The binder covered a patch of strands and loops on acireductone dioxygenase from Roseivivax, where a run of aspartates lay near a glycine-rich turn and an arginine. The binder, a 94-residue miniprotein, met this surface with its second and third helices. All structures were predicted, and every binding outcome was computed from them rather than measured.

Target sequence: MTQPIHIPHETPEVKVLRETTRGGLKYRLLVDADYGPSSEITQGLFYLYGGHVEDLHRHDIPETLHVVEGSGKITLEDREIEVTPGDTVFVPAGCRHGFDADDDMTLLFTFPVPRFAEIDFDYGDAG

Starting binder sequence: DEMMRRIAEFERFVDRELEKARAIRDLARAAGGEEGRRYREELRRFLTPLRSRVRRFFRAARRYYDRRGDDEGYERARQEHVALSRRIRAVGAQ

This is the structural model for those sequences.
Amino acid sequence: MTQPIHIPHETPEVKVLRETTRGGLKYRLLVDADYGPSSEITQGLFYLYGGHVEDLHRHDIPETLHVVEGSGKITLEDREIEVTPGDTVFVPAGCRHGFDADDDMTLLFTFPVPRFAEIDFDYGDAG
Amino acid sequence: DEMMRRIAEFERFVDRELEKARAIRDLARAAGGEEGRRYREELRRFLTPLRSRVRRFFRAARRYYDRRGDDEGYERARQEHVALSRRIRAVGAQ
């Protein structure tokens, strides 16, 4: 039986999704089947250093991204959108997307799946 | 160093562009209503290419230091990009 949980901010461990010698992309899982009783939703925070470029990628499930802090550019297929705190972006399943962080960014992400680990991030063969 | 001088010159250029942007913002604040919304749209259109220019400049600056193995210069250029981006955002926040 699924029980409610409270997750105080900064309690979940920060993990590295992509690391470079100059920073990268980190994340923190807030709601995820590996950390609690969720069976339907994964939610967490992406942390992008200012100057980070996340290459175009896709996944077969939709995603929402909410800008908690910072600013930058999101590329959605052939469109580029400037984003600032408070903005929300819906990424349909299969939609290629990428990021240019102009500022240290925090993005709240939500996926309609139980576990982050189940998500197949397809960066394609860029060369 | 030469890149530090280029960064300073670029920041002065951005400062001048931000003065123009603030004038548009002041018009938006004074007008209000539909006219104010129109000026805010003009402000957005003015700032969008400026953000892009800043992004490109600092990517080149970081690349310059990266090729030289200059970690301190790289981090300084990264921090300057962040600071300038925050200033642009502050002007556009209305």

Each mutant was compared with the parent sequence, meaning the best design up to that point. Edits always refer to the binder, and target residues are marked as such.

The first mutant combined R62A and V82W. R62, on helix 2, had hydrogen-bonded to the backbone of target G51, and V82, on helix 3, had rested against target G50 and D103. The binding call for the pair was a predicted loss. A62 made no lasting contact, W82 kept only D103, and binder S85 lost its hydrogen bond to target D102. Either the shortened arginine or the bulky indole could have been responsible.

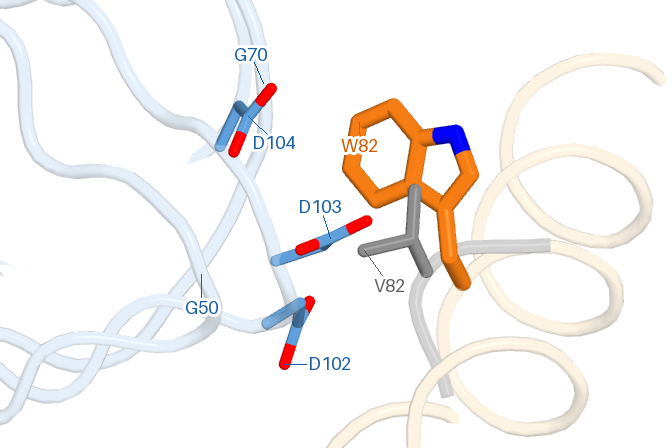
V82W near target G50 and D102–D104, with the old side chain gray, the new one orange and target residues blue. Throughout, dashed lines are the polar contacts of just the one model drawn; some don't hold up in repeat predictions, and the text doesn't count them.

R55H replaced a helix 2 arginine that formed salt bridges with target E82 and D102 and lay against target D100 and the like-charged K73. The predicted binding outlook was strongly negative. No reliable docking arrangement emerged, probably because a short, mostly neutral histidine could not span the acidic groups.

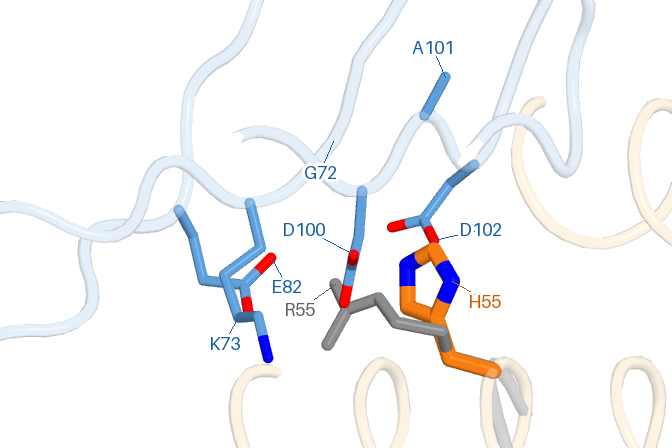
R55H laid onto the parent pose, near target K73, E82, D100 and D102.

R78L changed a helix 3 arginine that lay against target G50 and paired with target D104. Our calculations indicated that it strongly disfavored complex formation. The binder could not be placed with confidence, suggesting that nonpolar contact alone did not replace the arginine's reach and charge.

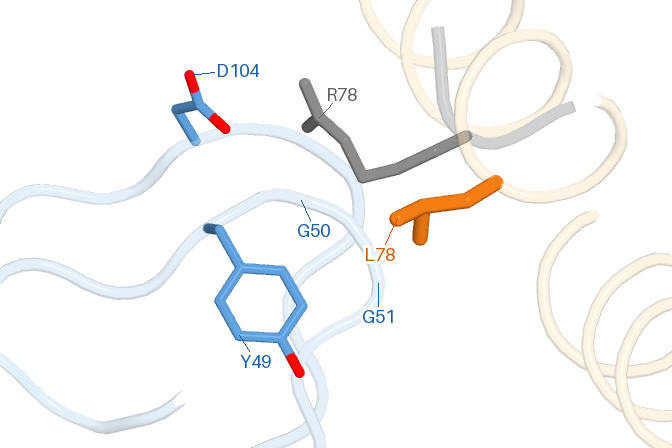
R78L near target G50 and D104.

R62T and Y74K together altered the arginine bonded to target G51 and the helix 3 tyrosine that leaned on target R22. The binding call was a large predicted loss. No dependable complex was modelled. A lysine facing R22 may have been repelled, although the threonine's share was unknown.

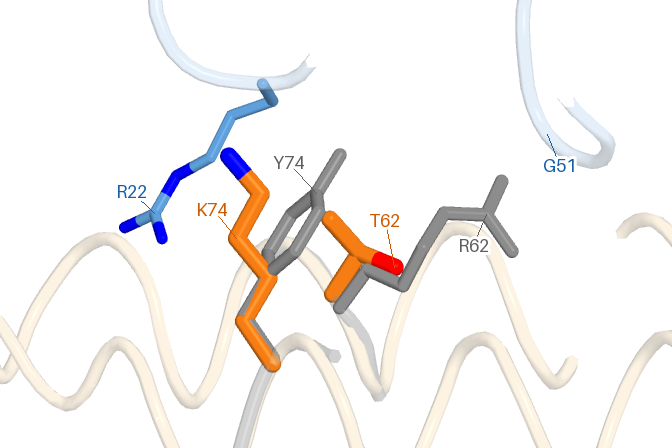
R62T and Y74K laid onto the parent pose, near target R22 and G51.

Y65V shortened a helix 2 tyrosine that only grazed target R22. The computed outlook for binding was about neutral. V65 had no persistent contact, and binder R62 lost its hydrogen bond to target G51, so neither that bond nor the tyrosine seemed essential. The parent sequence was retained.

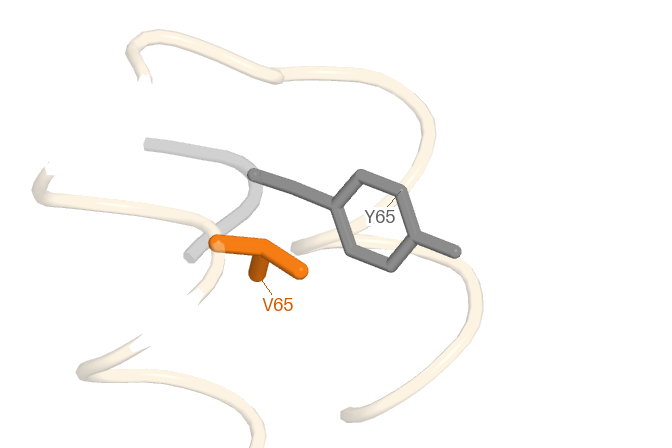
Y65V, with no target residue close enough to be drawn.

R55K was paired with R89F. R55 had bridged target E82 and D102, while R89, on helix 3, had formed salt bridges with target E69 and D103 and a hydrogen bond to the target G70 backbone. Calculations indicated that the pair greatly weakened complex formation. The binder had no well-defined placement. Lysine kept the charge but lacked arginine's broad hydrogen-bonding head, a possible cause that could not be separated from R89F.

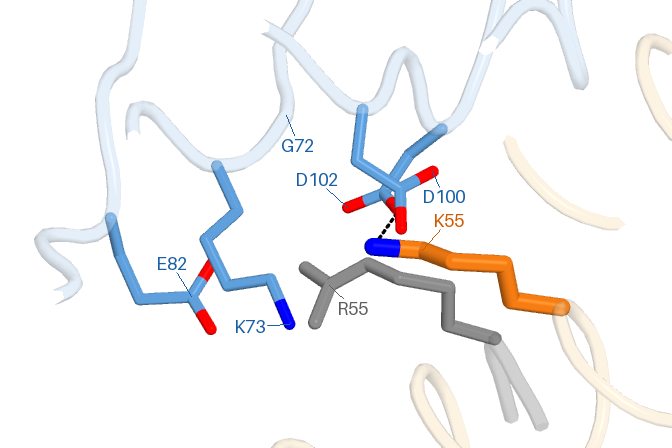
R55K near target K73, E82, D100 and D102.

R78I and R89K changed the arginines paired with target D104 and with target E69 and D103, respectively. The predicted call was a large loss of binding. No trustworthy pose resulted, and the earlier R78L mutant suggested that removing R78 could have been enough.

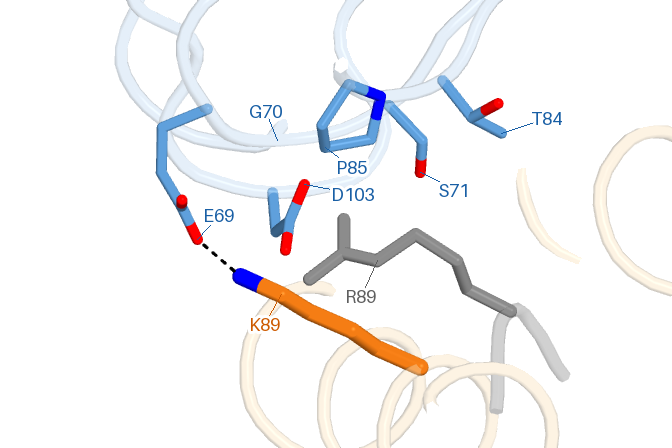
R89K near target E69, G70 and D103.

R55Y put an aromatic ring in place of the arginine between target E82 and D102. Its modelled binding outlook was very unfavorable. Docking was again uncertain, which implied that size and a hydroxyl could not stand in for positive charge.

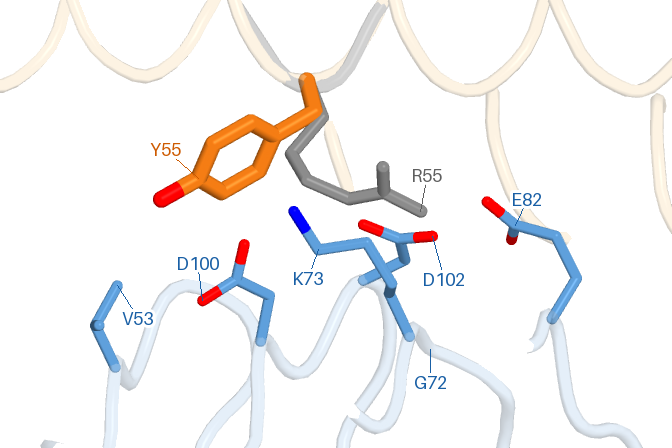
R55Y laid onto the parent pose, near target K73, E82, D100 and D102.

D71E and S85E both lay on helix 3, where D71 had paired with target R22 and S85 had hydrogen-bonded to the backbone of target D102. Our calculations indicated that they strongly opposed complex formation. No convincing pose was found. D71E preserved its charge, whereas S85E brought an acid to an aspartate-rich loop and was the likelier, though unproven, cause.

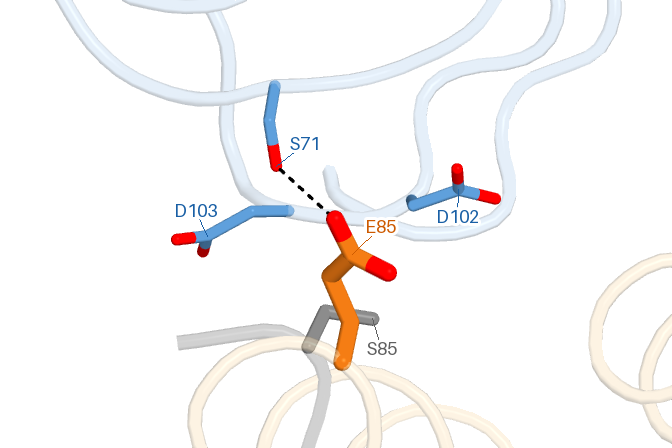
S85E near target S71, D102 and D103.

Y74W enlarged the ring lying against target R22. The binding call was essentially no predicted change. W74 held the same contact, while binder D66 gained packing with R22 and binder H81 lost it with target D102. Either aromatic ring apparently suited the arginine, and the parent sequence stayed.

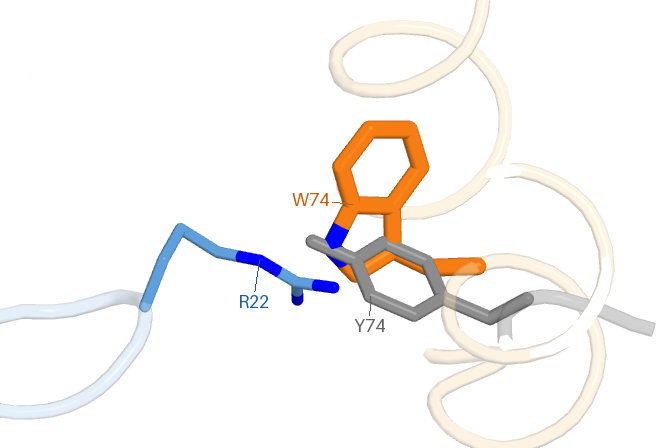
Y74W beside target R22.

R62L and R89Y replaced the arginine bonded to target G51 and the one engaging target E69, G70, P85 and D103. The predicted outlook for binding was positive. L62 merely brushed G51, and Y89 gave up the salt bridges to settle against target T84 and P85. Ring packing may have compensated for the lost charge pairs, but neither edit was tested alone. Both entered the parent sequence.

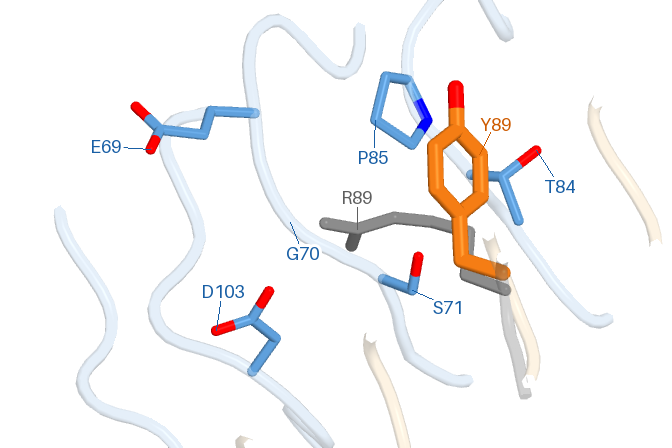
R89Y near target E69, G70, T84, P85 and D103.

S52K came with H81F. S52, on helix 2, had scarcely reached target E82, and H81, on helix 3, had rested on target D102. Calculations indicated that the pair favored complex formation. K52 made no stable contact, whereas F81 covered target G50 and G51 as well as D102. Glycines leave backbone exposed for a flat ring to lie on, making F81 the more plausible contributor, although it was not isolated. Both edits were carried forward.

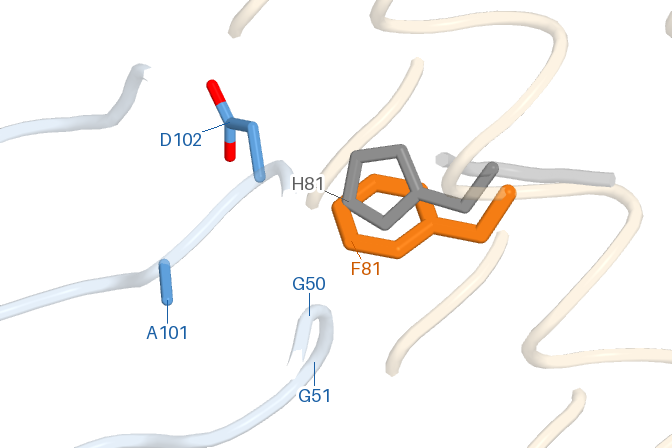
H81F near target G50, G51 and D102.

S85M replaced the serine that touched target D102 and hydrogen-bonded to its backbone. The binding call was a predicted gain. M85 lost the hydrogen bond but still lay against D102, perhaps fitting the loop more closely with its longer, flexible, uncharged side chain. It joined the parent sequence.

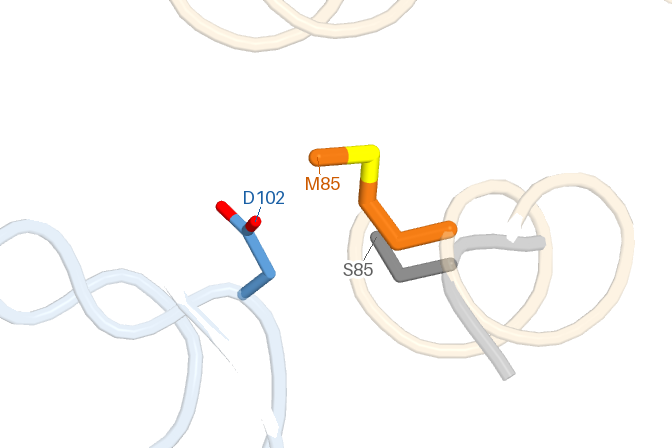
S85M beside target D102.

R55I and R86L removed the arginine now paired with target D102 and a helix 3 arginine paired with target D103. The computed binding outlook was sharply negative. No credible complex formed in the model. Both edits withdrew positive charge from the acidic loop, and the earlier single edits suggested that losing R55 might suffice.

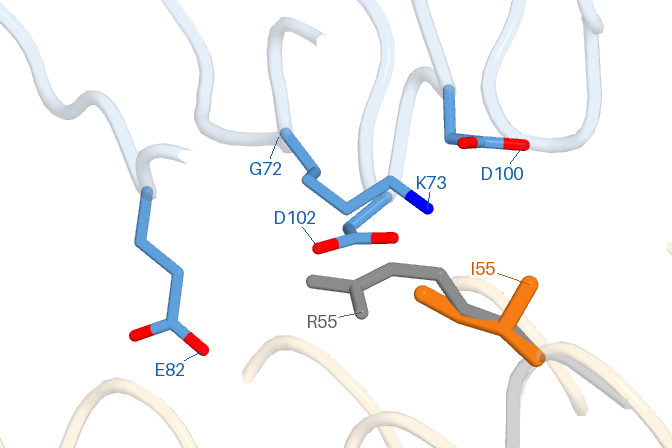
R55I laid onto the parent pose, near target K73, E82, D100 and D102.

R78F was combined with M85V. R78 had paired with target D104 and by now also hydrogen-bonded to the target G50 backbone, while M85 had lain against target D102. Our calculations indicated that the mutant heavily disfavored complex formation. Its position could not be settled. Phenylalanine could make neither polar interaction of R78, and the shorter valine may have added to the cost.

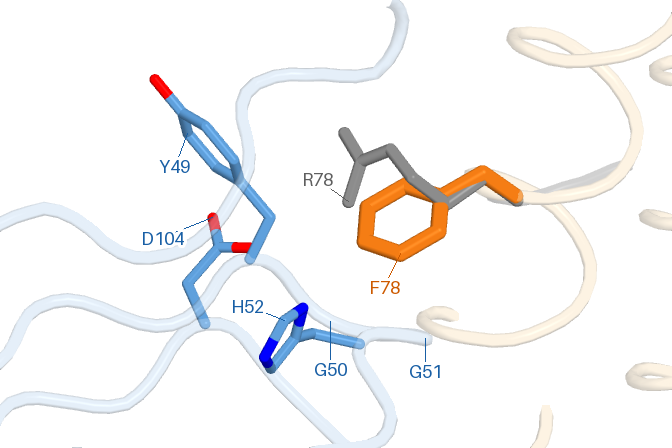
R78F laid onto the parent pose, near target G50 and D104.

F81K exchanged the ring covering target G50, G51 and D102 for a flexible cation. The predicted binding call was a loss. K81 touched G51 and formed a salt bridge with target D100, but it left G50 and D102, and binder R78 lost its bridge to target D104. Broad packing appeared to be worth more here than a new charge pair.

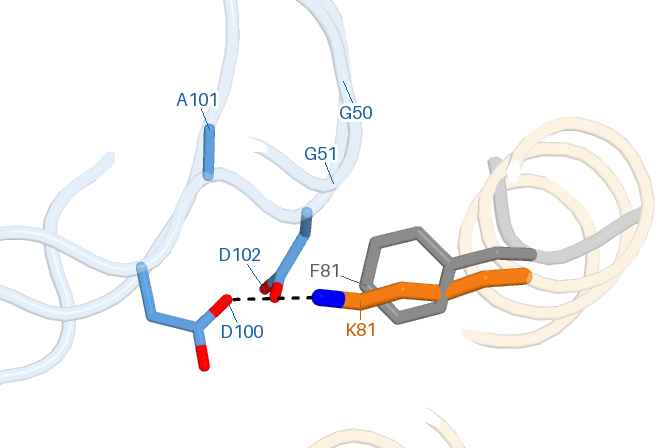
F81K near target G50, G51, D100 and D102.

R59L and F81L changed a helix 2 arginine paired with target D100 and the ring over the target's glycine turn. The modelled outlook for binding was strongly negative. L59 met target V53, L81 only skimmed the ring's former partners, and the binder shifted, breaking the salt bridges from its D66 and D71 to target R22. Weakening both contacts probably let the helices slide, though their separate effects were unresolved.

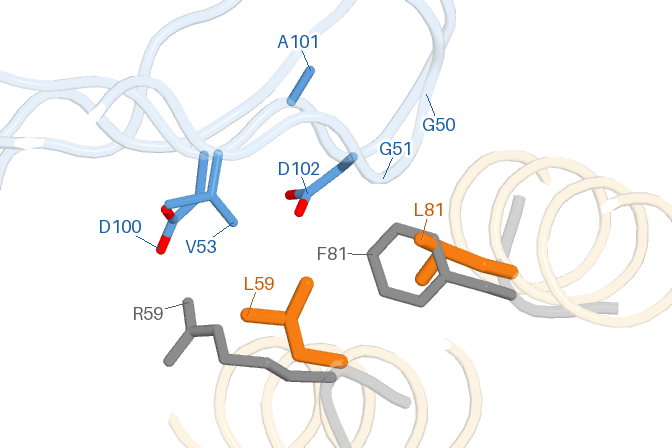
F81L and R59L near target G50, G51, V53, D100 and D102.

L62A and R78Y replaced the leucine that brushed target G51 and the arginine holding target G50 and D104. Calculations indicated that they strongly hindered complex formation. The pose was left uncertain. Since L62 had made so little contact, the loss of R78 was the more likely explanation.

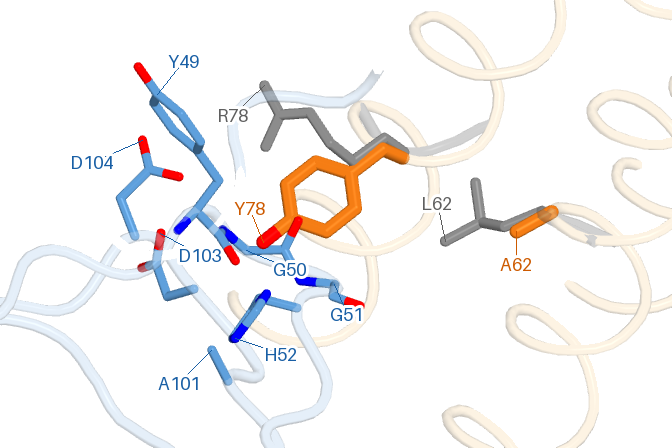
R78Y and L62A laid onto the parent pose, near target G50, G51 and D104.

V82I added a methylene to the valine against target G50 and D103. The binding call was little predicted change. I82 kept both contacts, and binder Y89 gained a hydrogen bond to the target G72 backbone, while binder F81 and D66 lost packing with target G50 and R22, respectively. These shifts may have offset one another, and the edit was not kept.

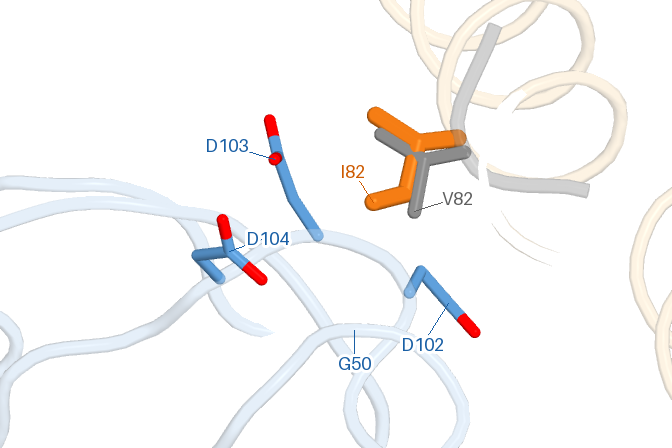
V82I near target G50 and D103.

The best design carried S52K, R62L, H81F, S85M and R89Y and was predicted to bind far better than the starting binder. In its confidently modelled interface, binder R51 paired with target E82, and binder Y89 lay against target S71, T84 and D102, hydrogen-bonding to the last.

Final binder sequence: DEMMRRIAEFERFVDRELEKARAIRDLARAAGGEEGRRYREELRRFLTPLRKRVRRFFRAALRYYDRRGDDEGYERARQEFVALMRRIYAVGAQ

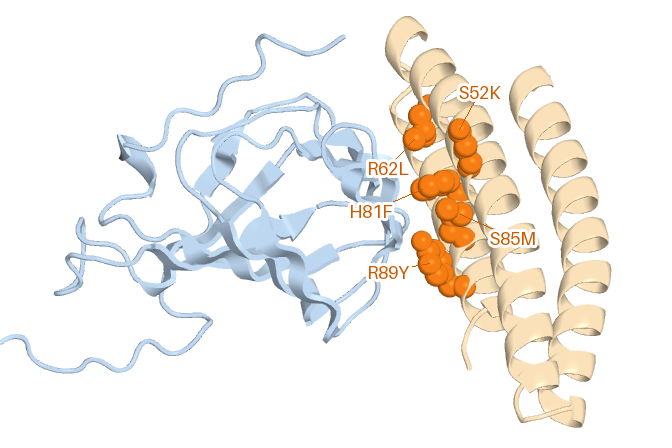
The whole final complex, with the target pale blue, the binder pale orange and side chains differing from the start as orange spheres.

The predictions favored arginines facing the target's acidic loop. Binder R55, at target D102, and R78, at target G50 and D104, had the strongest support, since every mutant replacing either lost its pose. Binder R59 and R86 paired with target D100 and D103, although each was changed only alongside another edit. At target R22, the preferred design kept binder D66 and D71 and an aromatic residue at position 74, where tyrosine and tryptophan served about equally.

Among these charge pairs, the predictions favored uncharged packing at binder positions 81, with phenylalanine over the glycine turn, 82, with valine or isoleucine, and 85, with methionine. Leucine at 62 and tyrosine at 89 were supported only as a pair. The calculations argued against replacing R55 or R78 and against lysine at 81. Less certainly, because these edits came in pairs, they also discouraged tryptophan at 82, an acid at 85 and a cation at 74.